Variants of a minibinder against an Asgard AsnC family transcriptional regulator

The starting design was a 68-residue minibinder that lay with its sixth strand paired against a strand of its target, an AsnC family transcriptional regulator from the Asgard group. The structures and changes in binding described here were all computed, and none was measured.

Target: MILDDVDKKILQILIDDARTPVLEIANQTGKHLTTITRRIKTLEQEEVIQGYAAIVDYEALGFDLTVIIELTLARGKLFKVEHEIAALPGVLSVYDVTGKIDAILIAKFKNRREVSEFAKKLLAMPFVERTETHIVLNIIKEDIRLSKELD

Starting design: QSGYVEAEFDENNELVAFEDGEEIEGETEFDGEYYTFRRYDDDGNLLAEVIFDKDAELLYMRFDKIDR

Modelled complex:
């Protein structure tokens, strides 16, 4: 899919505030309401817009710990194992990476006991050779929104 | 309660590490800020490295899968 300037403006408005009414987007872009509605629908169908979600303070829900876990996998990069790990509760992201380790994941837990149990669970999985768990001391920035002009 | 690691200070203020409530053998170093616990196999390979702060709170864990 090729994005034009109107598509990019729509995306920027929604990244800034996904609750922006379609009529307001139409006003800001100078397009008719029906044009904006069609463009958004196409962006969703093509998975340029992959979804909408609340951005939540998970500490308010009792998830007081964020961890970064580095994984060494047997025989290198086993996408099946990484996908299984990605489906585990508490896991926010899993990255298949280059270098001395094979994957990096970010997860959130309520306490250090859950972190320890999770790390041991990973090590018990087939093909997981090493886990290195870093308990995050402070989150300086954690934001899924790209704060950069799309054009 | 399976597989978790914790630590506490004994009567001599030396850090003691536990796995599932059982004291485990290892080497502990204090650098003035952090306690580092290490366990090795019979060949001298590192099996585990765990770092705690001054209050024995867990900060870092490294575990290698090795038959023991």
């Amino acid at each position: 899919m090729i994005l034009d300037d109107v598509d990019k403006k729509i995306l920027q408005i929604l990244i800034d505030d996904a609750r922006t009414p379609v009529l307001e987007i139409a006003n800001q872009t100078g397009k008719h309401l029906t044009t904006i509605t069609r463009r958004i629908k196409t962006l969703e169908q093509e998975e340029v817009i992959q979804g909408y979600a609340a951005i939540v303070d998970y500490e308010a829900l009792g998830f007081d710990l964020t961890v970064i876990i580095e994984l060494t996998l047997a025989r290198g990069k086993l996408f099946k194992v990484e996908h299984e790990i990605a489906a585990l509760p508490g896991v926010l992201s899993v990255y298949d990476v280059t270098g001395k380790i094979d994957a990096i994941l970010i997860a959130k837990f309520k306490n250090r006991r859950e972190v320890s149990e999770f790390a041991k669970k990973l090590l018990a999985m087939p093909f997981v050779e090493r886990t290195e768990t870093h308990i995050v001391l402070n989150i300086i920035k954690e934001d899924i929104r790209l704060s950069k002009e799309l054009d | 309660q399976s597989g978790y690691v914790e630590a506490e200070f004994d009567e001599n203020n030396e850090l003691v590490a536990f796995e599932d409530g059982e004291e485990i053998e290892g080497e502990t170093e204090f650098d003035g800020e952090y306690y580092t616990f290490r366990r090795y196999d019979d060949d001298g390979n590192l099996l585990a490295e765990v770092i705690f702060d001054k209050d024995a709170e867990l900060l870092y864990m490294r575990f290698d899968k090795i038959d023991r």

Binder Leu59, Met61 and Phe63 made backbone hydrogen bonds with target Ile135, Thr133 and Thr131, while Leu58 and Lys65 flanked the strand. Throughout, residues numbered above 100 belong to the target and the rest to the binder. Each variant was built on the reference, the best design so far.

1. Q1K, L58F, L59A and M61Q together scored level with the reference. Phe58 added a contact with Val115, but Gln61 gave up methionine's packing against Val115, Ser116 and Thr133, and Lys1 left Arg113. Ala59 and Gln61 preserved the strand pairing, which uses only their backbones. Gains and losses may have cancelled, and the swaps were dropped.

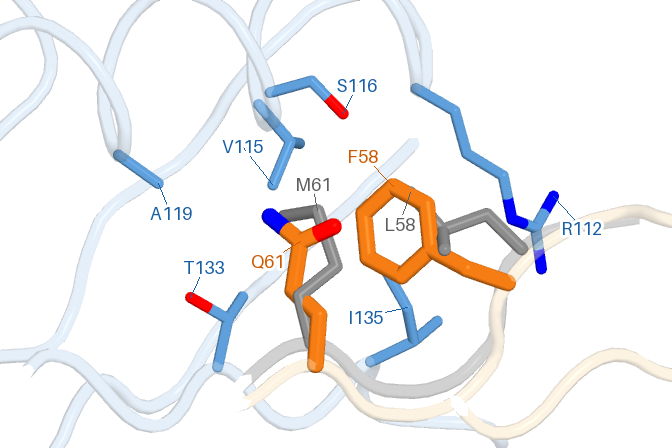
M61Q and L58F near target Arg112, Val115, Ser116 and Thr133, with old side chains gray, new ones orange and target residues blue. Each close-up shows one of several predicted models, with close polar atoms joined by dashes; a bond that most other predictions lack is treated as absent in the text.

2. The pair L58I and D64L was predicted to diminish binding. Leu58 had rested against Arg112 and Ile135, and Asp64 had formed a salt bridge with Arg130, which leucine cannot do. The variant could not be placed reliably, so its new contacts were unknown.

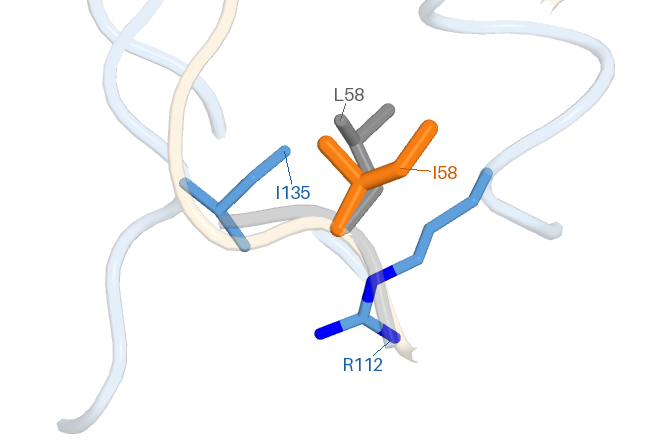
L58I beside target Arg112 and Ile135.

3. With L58Y and F63L, the design scored above the reference. Tyr58, in the loop before the pairing strand, kept leucine's contacts and added a hydrogen bond to Ser116. Leu63 stayed paired with Thr131, its side chain meeting Leu123 where phenylalanine had met Lys120. The Glu19 salt bridge to Lys120 was lost. An extra polar bond and a leucine-to-leucine contact could each have helped, but neither swap was tested alone. Both entered the reference.

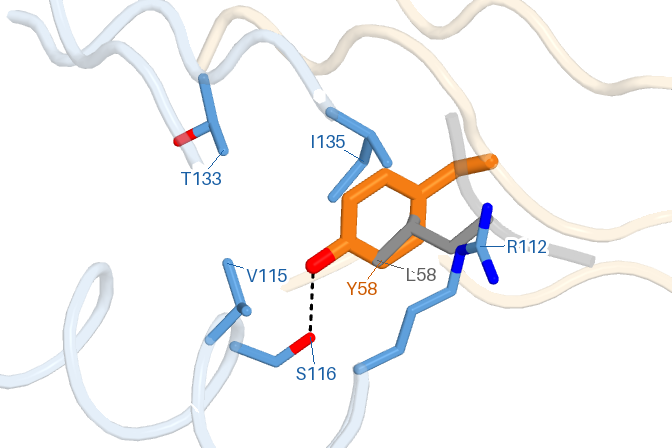
L58Y among target Arg112, Val115, Ser116 and Ile135.

4. E57K, Y58F, M61N and K65V were predicted to destabilize the complex severely, leaving no dependable model. Lys57 put a positive charge where glutamate had paired with Arg112, and Phe58 lacked tyrosine's hydroxyl. Valine could not reproduce the hydrogen bonds from Lys65 to the backbone of Leu123, Met125 and Val128. Any of these might have contributed.

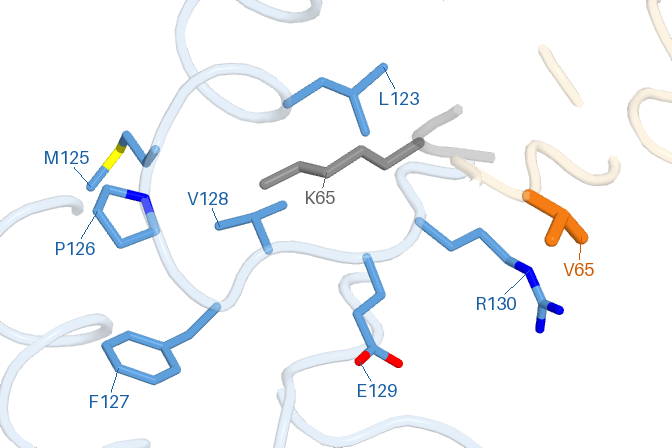
K65V near target Leu123, Met125 and Val128, with the variant laid onto the earlier design's pose.

5. The combination Y4H, Y58M, Y60M and D64E was computed to be unfavorable. His4 only grazed Ser116, whereas tyrosine had leaned on Ser116 and Lys120. Met58 lost the Ser116 hydrogen bond and the Ile135 contact, and Met60 still touched Glu132 and His134 but no longer hydrogen-bonded to Glu132. Glu64 retained the Arg130 salt bridge, so the loss of the tyrosines seemed the likelier cause.

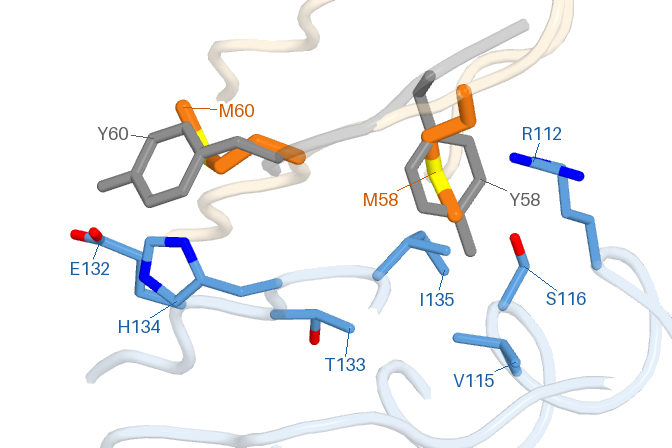
Y58M and Y60M with target Arg112, Ser116, Glu132, His134 and Ile135.

6. L59V and M61L left predicted binding essentially unchanged. Both strand residues kept their backbone bonds, Val59 picked up Leu137, and Tyr58 gained hydrogen bonds to the backbone of Arg112 and Ser116. These positions apparently tolerated other aliphatic side chains, but the swaps were not carried forward.

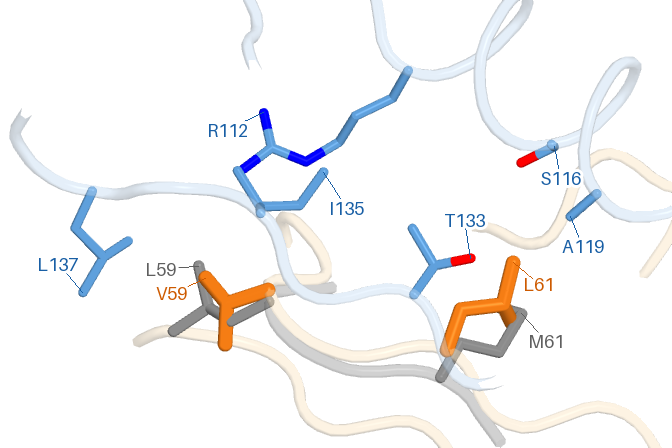
L59V and M61L near target Thr133, Ile135 and Leu137.

7. A variant carrying Y4D, L59S, L63T and D64S scored far below the reference and had no trustworthy placement. Small polar side chains replaced the ring that had met Ser116 and Lys120, the leucine against Leu123 and the acid paired with Arg130. Losing both packing and charge pairing probably cost more than the backbone bonds could make up.

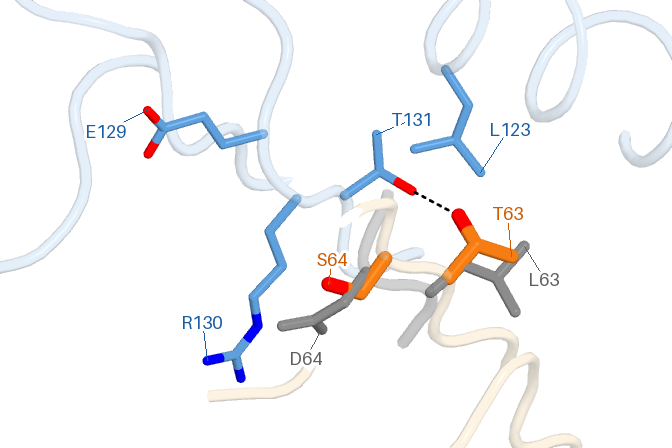
L63T and D64S opposite target Leu123, Arg130 and Thr131.

8. Y58R, Y60F, D64Y and K65R were predicted to diminish binding sharply. The binding geometry was uncertain, but Arg58 would have brought like charge toward Arg112, Phe60 had no hydroxyl for Glu132, and Tyr64 had no charge for Arg130. Arg65 stayed positive, though its broad guanidinium may have fitted lysine's backbone niche poorly.

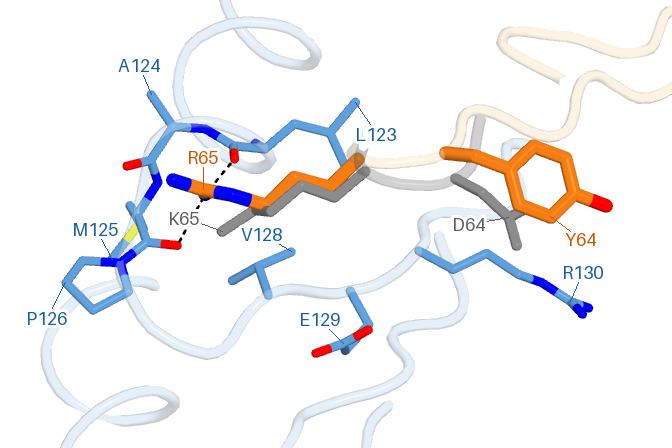
K65R and D64Y near target Leu123, Met125, Val128 and Arg130.

9. Together, Q1M, E57L, R62F and L63R were computed to be strongly unfavorable, and the binder found no settled position. Phe62 removed a like charge beside Arg130, which might have been welcome. However, Leu57 could not form the Arg112 salt bridge, and Arg63 put a charge where leucine had met Leu123, both plausible penalties.

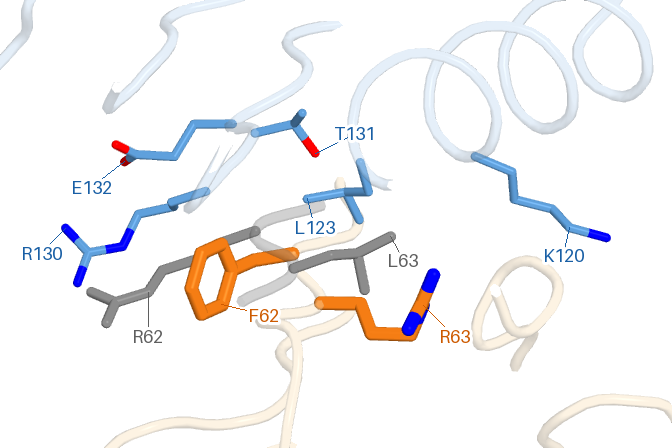
R62F and L63R near target Lys120, Leu123, Arg130 and Glu132, with the variant laid onto the earlier design's pose.

10. Y58E with D64W was predicted to destabilize the complex greatly. An acid near Arg112 might seem complementary, but it replaced a ring that had also covered Ile135, while tryptophan removed the charge facing Arg130. Without a credible model, the two effects could not be separated.

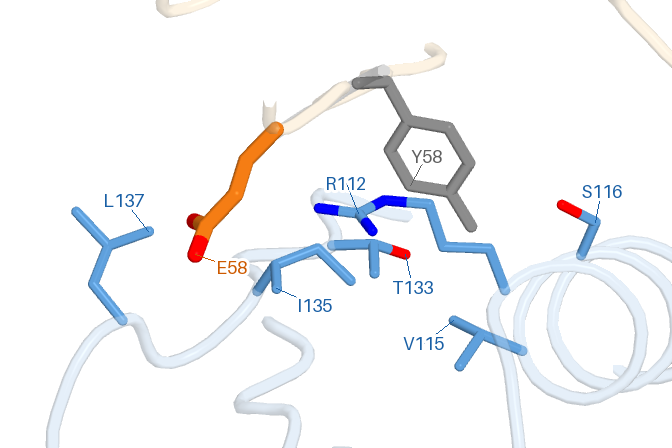
Y58E near target Arg112, Ser116 and Ile135, with the variant laid onto the earlier design's pose.

11. After L63A and D64R, the design scored far below the reference, with its orientation unresolved. Alanine was probably too short to reach Leu123, and arginine would have turned the attraction to Arg130 into repulsion.

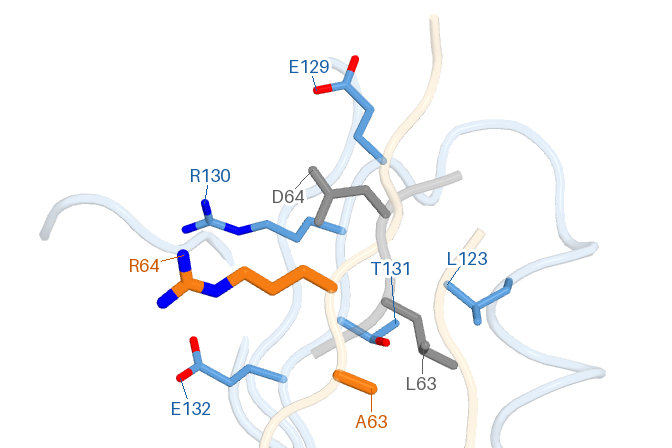
L63A and D64R opposite target Leu123 and Arg130.

12. Q1S, E8R, F18L and L47I were predicted to boost binding. None of these positions touched the target consistently, before or after. Elsewhere, Tyr4 regained Arg113, and Tyr58 added hydrogen bonds to the backbone of Arg112 and Ser116. Those bonds had also appeared in variant 6 without benefit, so the contacts did not readily explain the gain. All four swaps joined the reference.

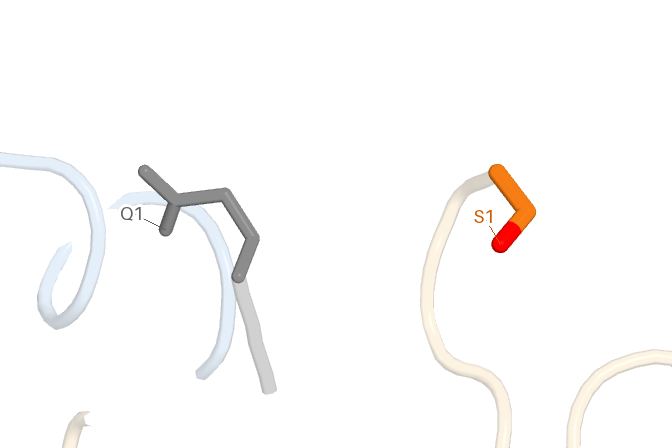
Q1S, with the old binder laid onto the new pose and no target residue close enough to be drawn.

13. The set S2N, F9L, Y58K and D64N was computed to be highly unfavorable and gave no convincing arrangement. Ser2 had touched Glu117, while Phe9 had made no lasting target contact. Lys58 would have set a positive charge beside Arg112, and Asn64 kept aspartate's shape without its charge, so poorer electrostatics was a reasonable suspect.

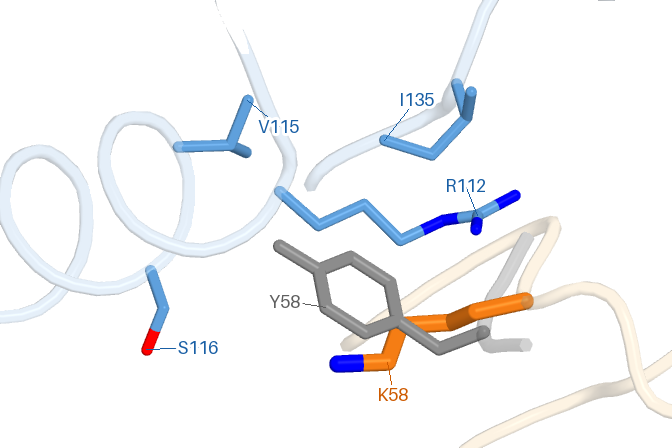
Y58K beside target Arg112, Ser116 and Ile135.

14. S2N, R39K, D55N and Y58I scored below the reference. Ile58 kept only the backbone bond to Arg112, losing tyrosine's packing and side-chain hydrogen bonds, and Asn2 merely brushed Glu117 and Lys120. Positions 39 and 55 stayed clear of the target, which pointed to position 58 as the probable main loss.

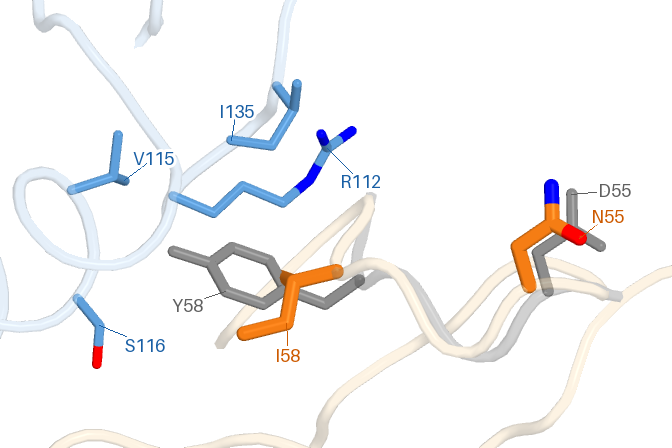
Y58I and D55N, shown with target Arg112, Ser116 and Ile135.

15. G3Q, Y58D, M61W and K65R were predicted to diminish binding heavily, and the modelled complex was unreliable. Asp58 lacked tyrosine's reach and surface, while Gln3 and Trp61 added bulk near Ser116, where crowding was possible. Arg65 again replaced the lysine that had bonded to the target backbone.

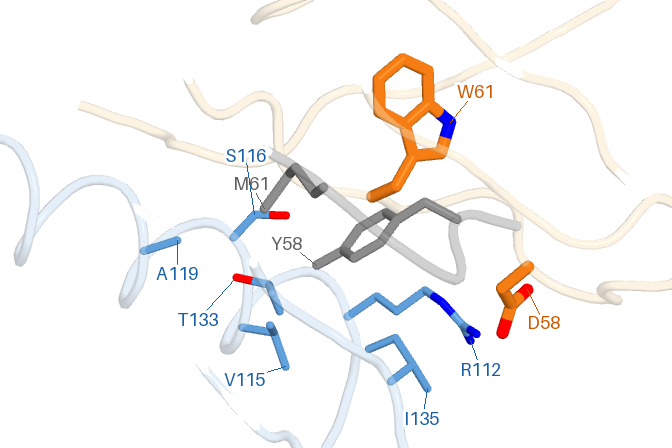
M61W and Y58D near target Arg112, Ser116, Ala119 and Thr133, with the variant laid onto the earlier design's pose.

16. With S2N, K54E, Y58I and D64N, the design scored far below the reference. Asn2 left Glu117, Ile58 again held only its backbone bond, and Glu54 stayed off the target. Asn64 lost the salt bridge and only skimmed Arg130. Variant 14 had shared S2N and Y58I yet suffered less, suggesting that the charge at position 64 mattered, although other swaps also differed.

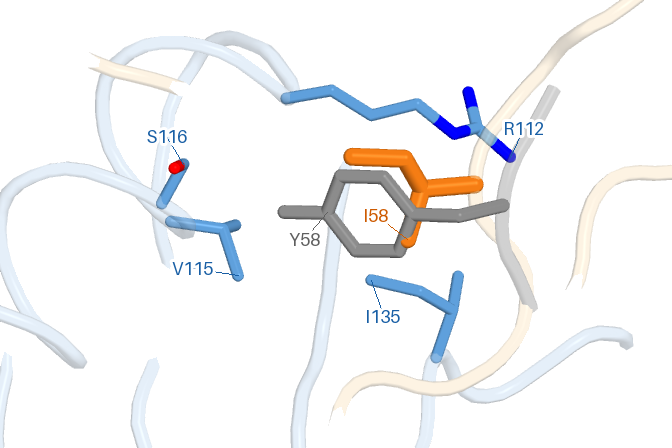
Y58I beside target Arg112, Val115, Ser116 and Ile135.

The best design was variant 12, which carried Q1S, E8R, F18L, L47I, L58Y and F63L. It scored far above the start and had a confidently predicted interface.

Final design: SSGYVEARFDENNELVALEDGEEIEGETEFDGEYYTFRRYDDDGNLIAEVIFDKDAEYLYMRLDKIDR

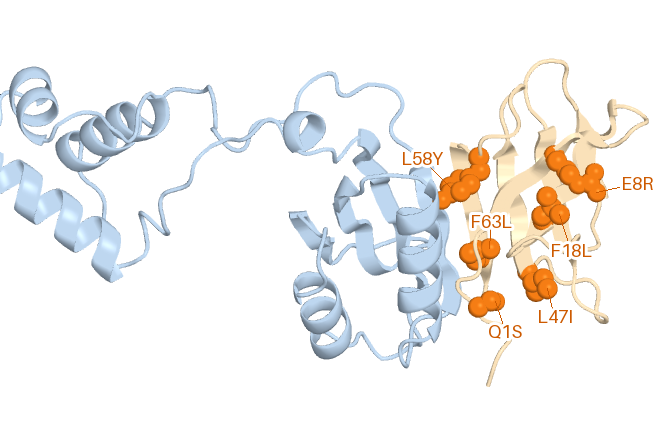
The final complex, with the target pale blue, the binder pale orange and side chains that differ from the start as orange spheres.

For this target, the predictions favored a binder strand paired through positions 59, 61 and 63 with Ile135, Thr133 and Thr131. The side chains at 59 and 61 had some latitude, while the best design had leucine at 63 against Leu123. The preferred side chains nearby were tyrosine at 58 for Arg112, Ser116 and Ile135, tyrosine at 60 for Glu132 and His134, and tyrosine at 4 against the target helix. Acids at 57 and 64 complemented Arg112 and Arg130, and lysine at 65 bonded to the backbone of Leu123, Met125 and Val128. The predictions disfavored variants that removed or reversed those charges, replaced Lys65, put a charged or aliphatic residue at 58, or made position 63 small or polar. Because the swaps came in groups, each of these preferences remained an inference.